# Side-chain requirements for a nanobody against a bacterial DUF1643 protein

The site considered here, on a bacterial DUF1643 domain-containing protein, mixes hydroxyl, amide and charged groups with exposed aromatic and aliphatic side chains. A binder must cover the nonpolar patches while compensating the polar groups for the water it displaces.

Target sequence: MIQTAIISDCQQYRYELRRVWDDTKPLALFIGLNPSTADAETDDNTSRVCINYAKRWGYGGLLLGNLFAFRSTDQSALYTASDPVGSDNDAWLRRLQAEAAIVICAWSATGSYRNRDKAVLGFLHNPHCLTKLKSGYPGHPLYKSADLQPVPYER

Starting nanobody sequence: EVQLVESGGGVVQPGRSLRLSCAASGFNLSLYDMHWVRQAPGKGLEWIGNIVVIGSTEYNPSLKSLVTISRDDSTNTLYLQMNSLRAEDTAIYYCARAKGSFGEFGYWGKGTLVTVSS

Folding the sequences together gives this model.
């Protein structure tokens, strides 16, 4: 099993989380809002749920990226950070998309902060989501039916 | 110290309405996405919905319950309005504060029990 993460030298940004349990099968990319505690050695609730969806759908690995690469366990810090996106984040998201067989958007309405969701959607090809909220934003993965299937996402 | 205290639960008849409250202390709830989650007897946790920092509300599209989330910033209180209650709405209801990544909750209340019974 491959378990890695790409974290900036300053430790403030996580650009990629990678989990591979079957290298003969394709990868699924989830794009969330921002990273919390997961790293190369440790999963959090978000990464565990995304792994379980990817396994149920028949993928061999998970790639996890975020609209904002800024790491925080306190959401309010996202709004006070001078650069919540991270200078390398778009380059990493493009690489992750190129490696993935499917892209799942999962950032909720908060992803509209600084128009970040529009910027990322501008370079995604055929994005999907688990749920489309009534507001039109792609819903987050926790505490929802395990039977959800990806659906095409158009904003 | 961060605390969340739910109240307003109790026994109600089917078809009635109930408003739950979540009093927050130790932080300004308007700076965080705030969530309601429930757990029916013998079942897992089920996300009900949230109110995000900019004031938009989002609800679990698989949930059949008629609910509305709101907050009052002046009293630092989160609300869950539940209408047309049914027996399957019987559960412990929790409010929760996001921890960073959405879907992670760092702080939970103790919960308030709602029983829908004739």
């Amino acid at each position: 099993m491959i378990q890695t993460a790409i974290i900036s030298d300053c430790q403030q940004y996580r650009y990629e989380l990678r989990r591979v349990w079957d290298d003969t099968k394709p990868l699924a990319l989830f794009i969330g809002l921002n990273p919390s505690t997961a790293d190369a050695e440790t999963d959090d609730n978000t990464s565990r749920v995304c792994i379980n969806y990817a396994k149920r759908w028949g993928y061999g690995g998970l790639l996890l990226g975020n609209l904002f690469a800024f790491r925080s366990t306190d959401q309010s810090a996202l709004y006070t950070a001078s650069d919540p996106v991270g200078s390398d984040n778009d380059a990493w998201l493009r690489r992750l998309q190129a490696e993935a067989a499917i892209v799942i958007c999962a950032w909720s309405a908060t992803g509209s902060y600084r128009n970040r969701d529009k910027a990322v959607l501008g370079f995604l090809h055929n994005p999907h989501c688990l749920t489309k909220l009534k507001s039109g934003y792609p819903g987050h993965p926790l505490y929802k039916s395990a039977d959800l299937q990806p659906v095409p996402y158009e904003r | 110290e961060v605390q969340l205290v739910e109240s307003g639960g109790g026994v109600v008849q089917p078809g009635r309405s109930l408003r739950l409250s979540c009093a927050a202390s130790g932080f300004n709830l308007s700076l965080y996405d705030m969530h309601w989650v429930r757990q029916a007897p013998g079942k897992g946790l089920e996300w009900i919905g949230n109110i995000v920092v900019i004031g938009s509300t989002e609800y679990n599209p698989s949930l059949k319950s008629l609910v509305t989330i709101s907050r009052d910033d002046s009293t630092n209180t989160l609300y869950l309005q539940m209408n047309s209650l049914r027996a399957e709405d019987t559960a412990i209801y929790y409010c929760a504060r996001a921890k960073g990544s959405f879907g992670e909750f760092g702080y939970w209340g103790k919960g308030t029990l709602v029983t829908v019974s004739s």

All structures and outcomes below are computed predictions, and none has been measured. Residues are numbered sequentially along each chain, not by an antibody scheme. Each trial makes substitutions in the template, the best nanobody so far, and is judged against it.

## Trial 1: L31->H

The predicted interaction with the target is essentially unaffected by L31->H. Leucine and histidine at this CDR1 position both only graze target S76, and the template is retained.

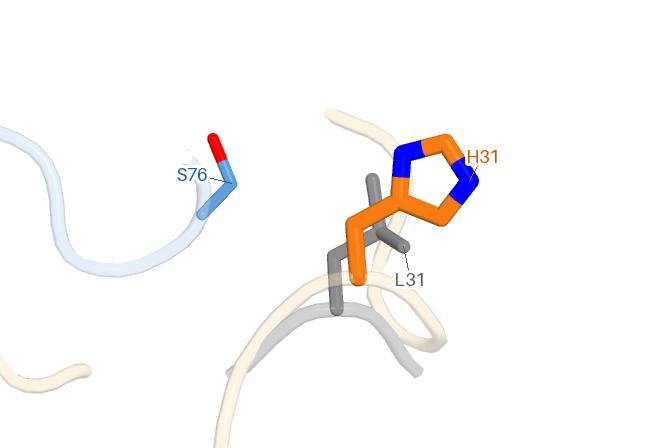
L31->H beside target S76, with the old side chain in gray, the new one in orange and target residues in blue. The close-ups each come from a single predicted structure, whose polar contacts are dashed; the text follows the consensus of the predictions, so the two can differ.

## Trial 2: S56->I

The S56->I variant is expected to bind more tightly and becomes the template. In CDR2, serine has no steady target contact, whereas isoleucine rests against target A109, plausibly burying its methyl group. Binder V52 also gains contact with A109, and binder E104 gains hydrogen bonds to target T46.

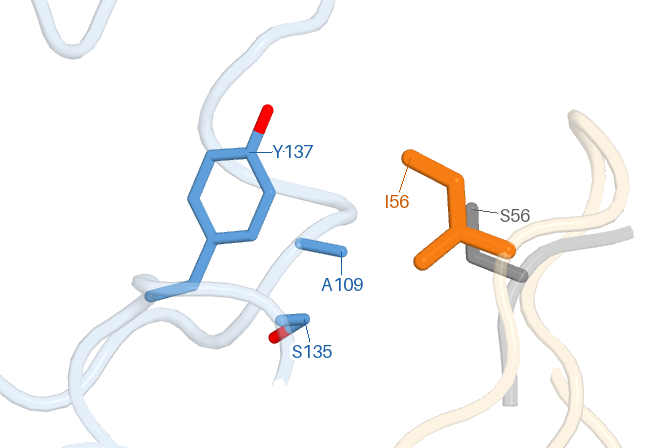
S56->I with target A109, S135 and Y137.

## Trial 3: E58->T, K99->Q and S101->L

Predicted binding after E58->T, K99->Q and S101->L is greatly reduced. In the template, E58 in CDR2 hydrogen-bonds to target S135 and the A109 backbone. In CDR3, K99 lies against target T73 and S101 bonds to the backbone of target N34. The variant cannot be placed reliably, and the loss cannot be assigned to any one substitution.

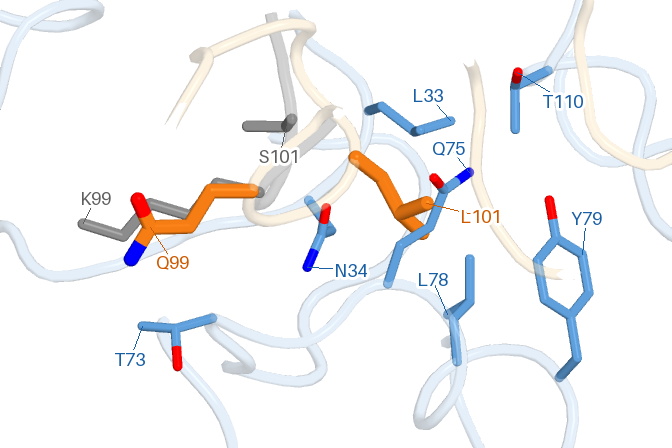
S101->L and K99->Q with target residues including L33, N34, T73 and Q75.

## Trial 4: I56->F, R97->K and K99->R

The modelled interaction suffers with I56->F, R97->K and K99->R. Phenylalanine still meets target A109, but binder V52 no longer does. In CDR3, position 97 loses a glancing contact with target D74, while position 99 loses its backbone hydrogen bond to D74 and loosens against T73. Any of these changes could contribute.

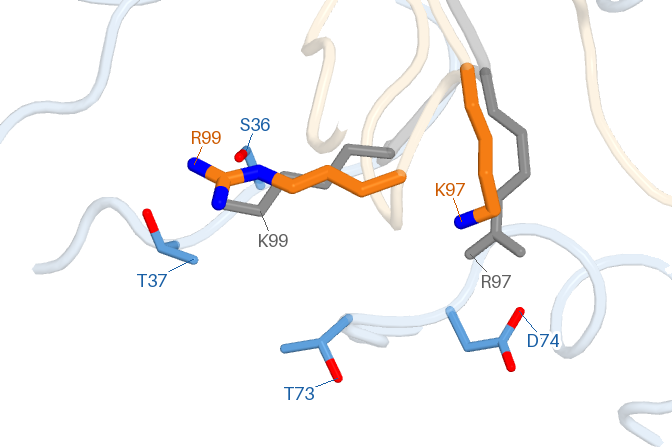
K99->R and R97->K with target S36, T37, T73 and D74.

## Trial 5: E104->Y

The E104->Y variant is expected to bind less tightly than the template. This CDR3 glutamate sits near the like charge of target D44, yet hydrogen-bonds to S36, T46 and the backbone of N45 and T46. Tyrosine merely leans on target N45, suggesting that a bulky ring suits this polar patch poorly.

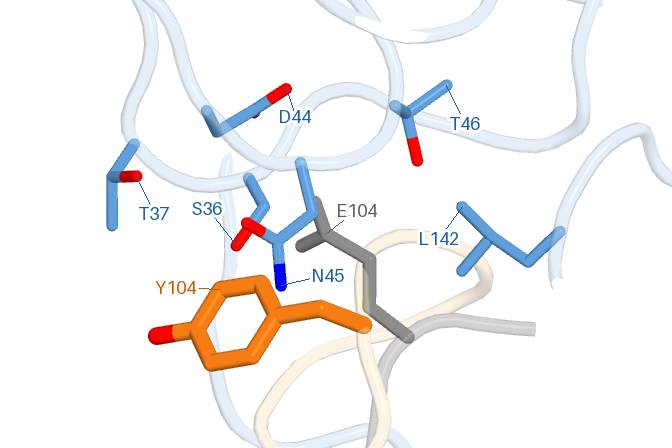
E104->Y with target residues including S36, D44, N45 and T46.

## Trial 6: V52->I

Computed binding after V52->I is about the same, so valine stays. Either CDR2 side chain contacts target A109. Elsewhere, binder N60 reaches target K144 and the binder F102 backbone bonds to target H140, while binder E104 loses its bond to target N45, with no evident net gain.

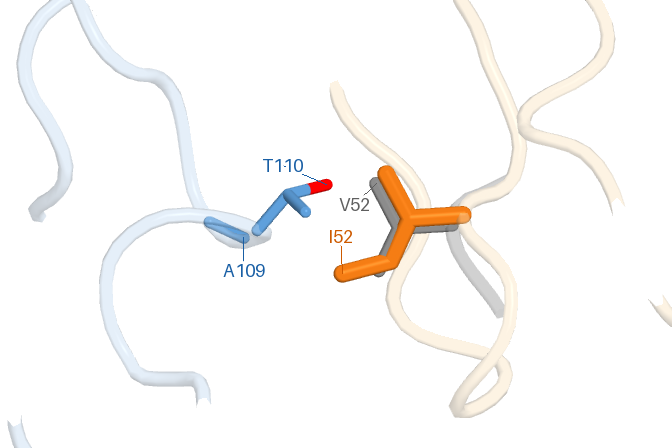
V52->I with target A109 and T110.

## Trial 7: G103->S

The predicted interaction is little affected by G103->S, and glycine is kept. Glycine in CDR3 skims target H140 and L142, whereas serine bonds through its backbone to target T46. A new hydrogen bond need not help, since it usually replaces one to water.

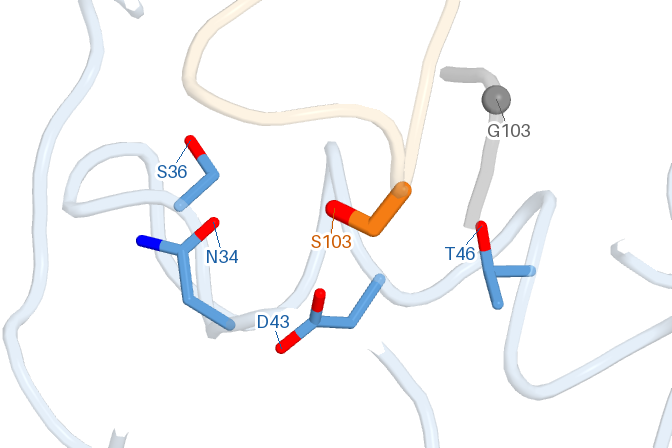
G103->S with target N34, S36, D43 and T46, the old binder superimposed on the new pose.

## Trial 8: G100->R, E104->G and F105->G

The variant with G100->R, E104->G and F105->G is expected to bind far less tightly. It introduces a long cation where glycine brushes target N34, S72 and T73, removes the hydrogen-bonding side chain at 104, and deletes the ring that meets target Y143. No dependable pose emerges, and the three effects cannot be separated.

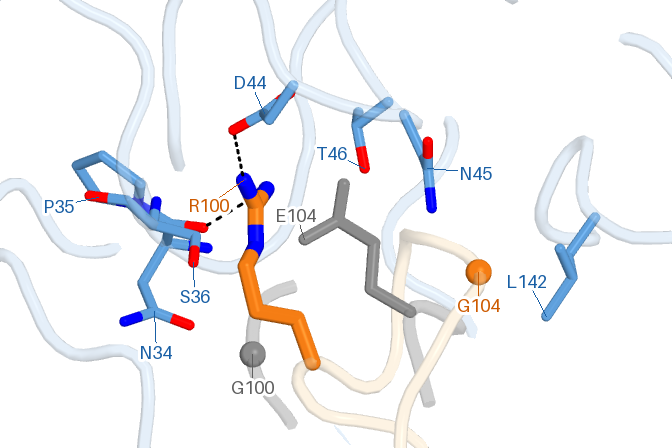
G100->R and E104->G with target residues including N34, S36, D44 and T46.

## Trial 9: E58->R

Predicted binding after E58->R falls sharply. Glutamate fits against target S108, A109 and L133 and accepts hydrogen bonds from S135 and the A109 backbone. The variant has no trustworthy pose, but arginine is longer, positive and a hydrogen-bond donor, so it probably cannot fill that role.

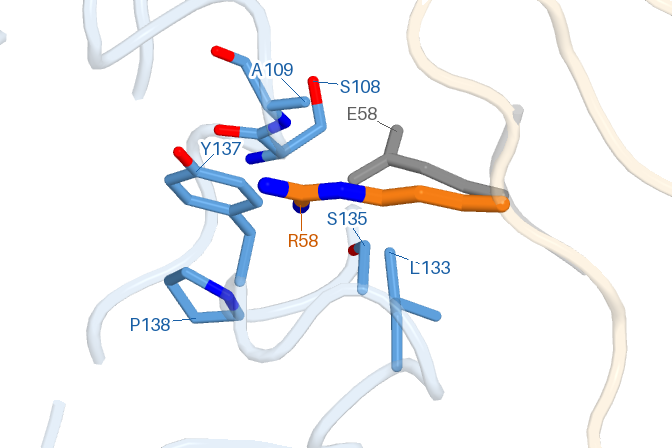
E58->R with target residues including S108, A109, L133 and S135, the variant superimposed on the earlier pose.

## Trial 10: S101->P

The modelled interaction suffers with S101->P. Proline touches target N34, P35 and S36, but lacks the hydroxyl that bonds to the N34 backbone. That loss, or the constraint proline places on CDR3, may outweigh the broader contact.

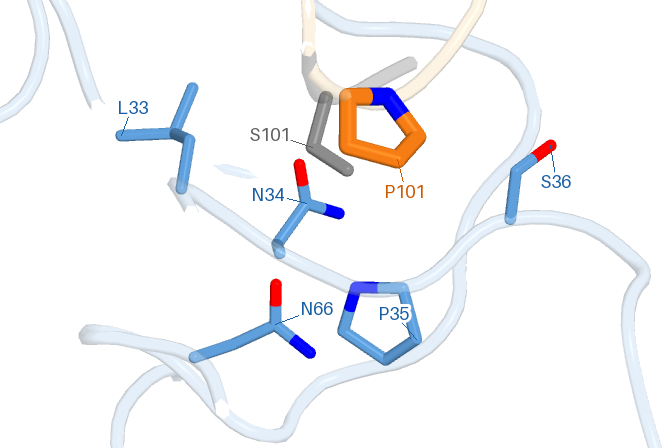
S101->P with target L33, N34, P35, S36 and N66.

## Trial 11: E104->N

The E104->N variant is expected to bind about as well as the template and is not adopted. Asparagine keeps hydrogen bonds to target S36 and the N45 backbone and gains one to D44, but loses contact with T46 and L142. Relief of charge repulsion may offset those losses.

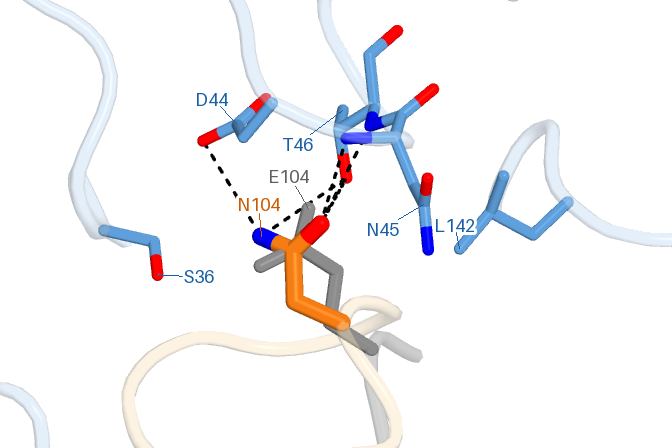
E104->N with target S36, D44, N45, T46 and L142.

## Trial 12: E58->D

Predicted binding after E58->D improves, and this variant becomes the template. Aspartate gives up target S108 and A109, keeps L133 and the bond to S135, and adds hydrogen bonds to the backbone of K134 and S135. The shorter side chain appears to place its carboxylate better against the amide groups of this target loop.

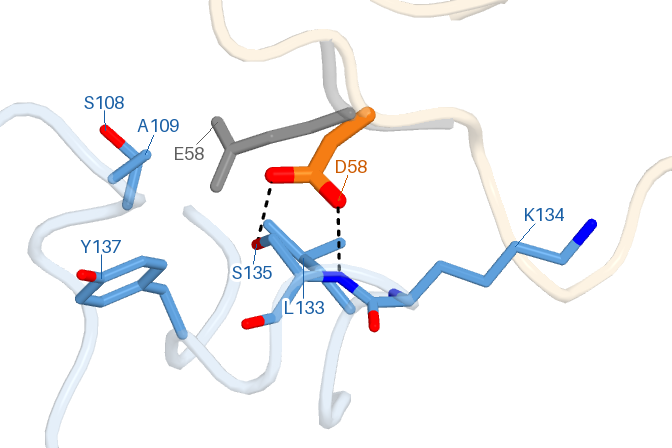
E58->D with target residues including A109, L133, K134 and S135.

## Trial 13: D33->T

The computed interaction suffers severely with D33->T. Threonine preserves the hydrogen bonds from this CDR1 position to target Q75, but loses the close packing there and the bond to target T110. Bridging the two target residues seems important and may require the carboxylate.

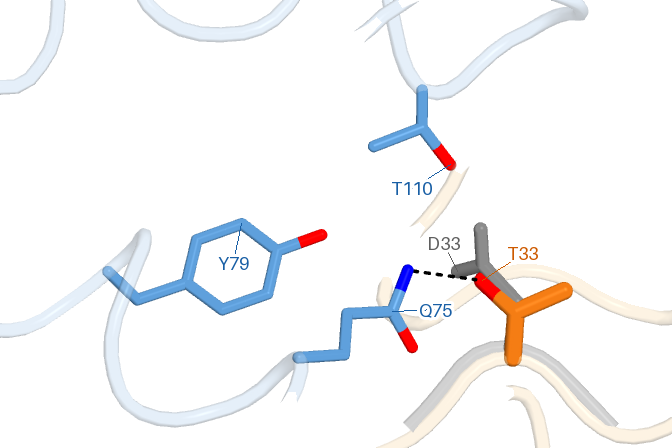
D33->T with target Q75, Y79 and T110.

## Trial 14: K99->Q

The K99->Q variant is expected to bind about as well as the template, which stands. Glutamine lies against target T73 as lysine does, so the positive charge appears dispensable.

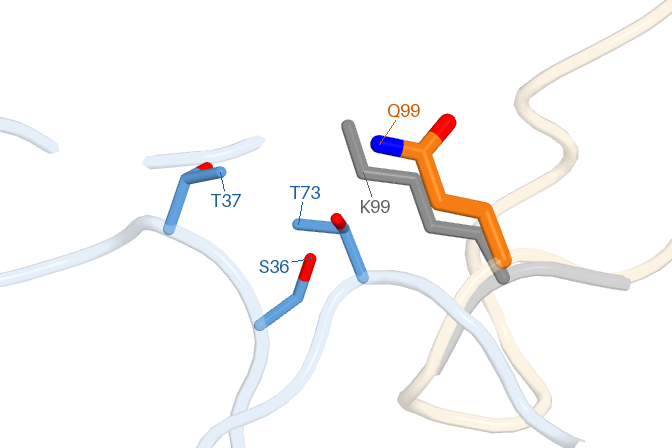
K99->Q with target S36, T37 and T73.

## Trial 15: L31->D, K99->S and E104->D

Predicted binding after L31->D, K99->S and E104->D improves, and all three enter the template. Position 31 remains marginal to target S76 and Y79, and S99 only brushes target T73, D74 and Q75. D104 gives up the glutamate's hydrogen bonds along with its close approach to target D44.

The new contacts arise in neighboring binder residues: the G100 backbone bonds to target N34, S101 meets target S36, and F102 meets target L33. Shorter side chains may let CDR3 settle closer, although no single substitution can be credited.

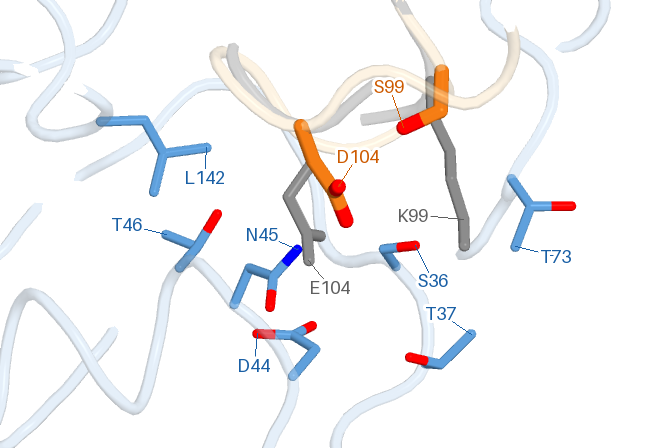
E104->D and K99->S with target residues including S36, D44, T46 and T73.

## Trial 16: D58->V, G103->D and F105->I

The modelled interaction suffers greatly with D58->V, G103->D and F105->I. Valine cannot reproduce the aspartate's bonds to target K134 and S135, position 103 acquires a charge near target H140 and L142, and position 105 loses its ring beside target Y143. With three changes and no reliable pose, each is only a possible cause.

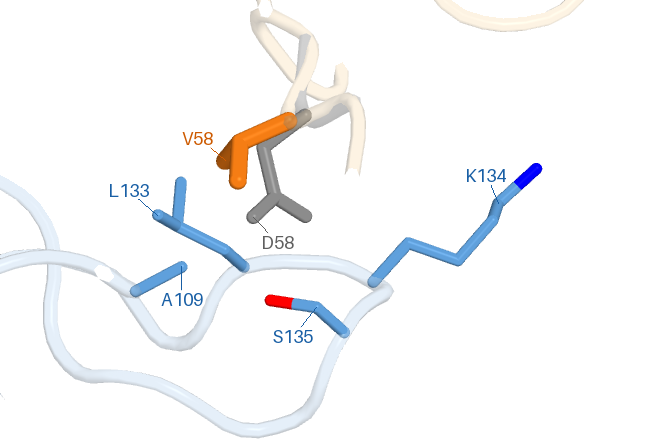
D58->V with target A109, L133, K134 and S135, the variant superimposed on the earlier pose.

## Trial 17: F105->L

The F105->L variant is expected to bind about as well as the template, so phenylalanine remains. Leucine maintains the contact with target Y143, suggesting that a nonpolar side chain can serve here without being aromatic.

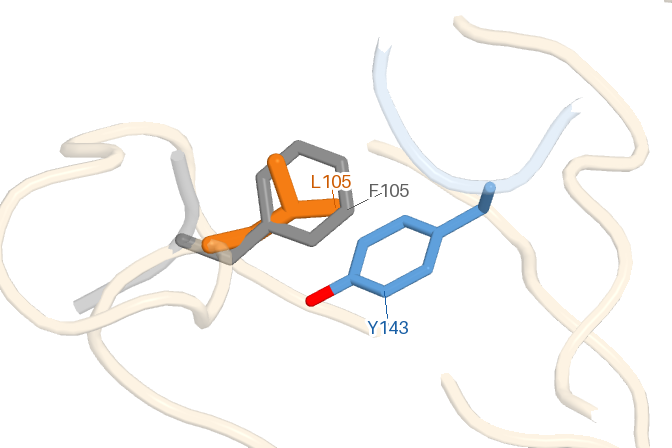
F105->L with target Y143.

## What the target asks of a binder

The best design overall comes from trial 15 and carries L31->D, S56->I, E58->D, K99->S and E104->D. It is predicted to bind far better than the starting nanobody, with a confidently modelled interface.

Final sequence: EVQLVESGGGVVQPGRSLRLSCAASGFNLSDYDMHWVRQAPGKGLEWIGNIVVIGITDYNPSLKSLVTISRDDSTNTLYLQMNSLRAEDTAIYYCARASGSFGDFGYWGKGTLVTVSS

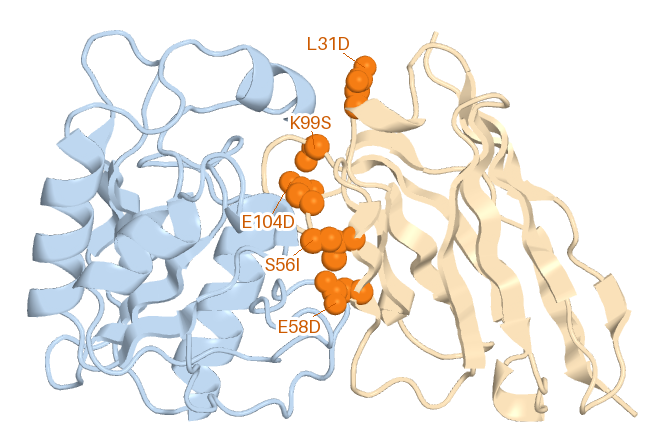
The final complex, with the target in pale blue, the binder in pale orange and side chains that differ from the start as orange spheres.

The predictions favor two aspartates on the binder: D33, bridging target Q75 and T110, and D58, engaging the target loop at K134 and S135. They also favor aliphatic cover for target A109, supplied by I56 together with valine or isoleucine at 52.

Other modelled contacts persist but are not tested by substitution. Binder Y32 bonds to target D74, binder V53 meets target Y79, and binder F102 lies against target H140. Framework residues L45, W47 and W108 gather around target Y143, where either phenylalanine or leucine at binder position 105 can join them.

Elsewhere in CDR3, the predictions favor compact residues, with glycine at 100, serine at 101, glycine or serine at 103, and S99 and D104 supported only in combination with D31. They disfavor threonine at 33 and arginine at 58 most clearly, and proline at 101 and tyrosine at 104 to a lesser degree.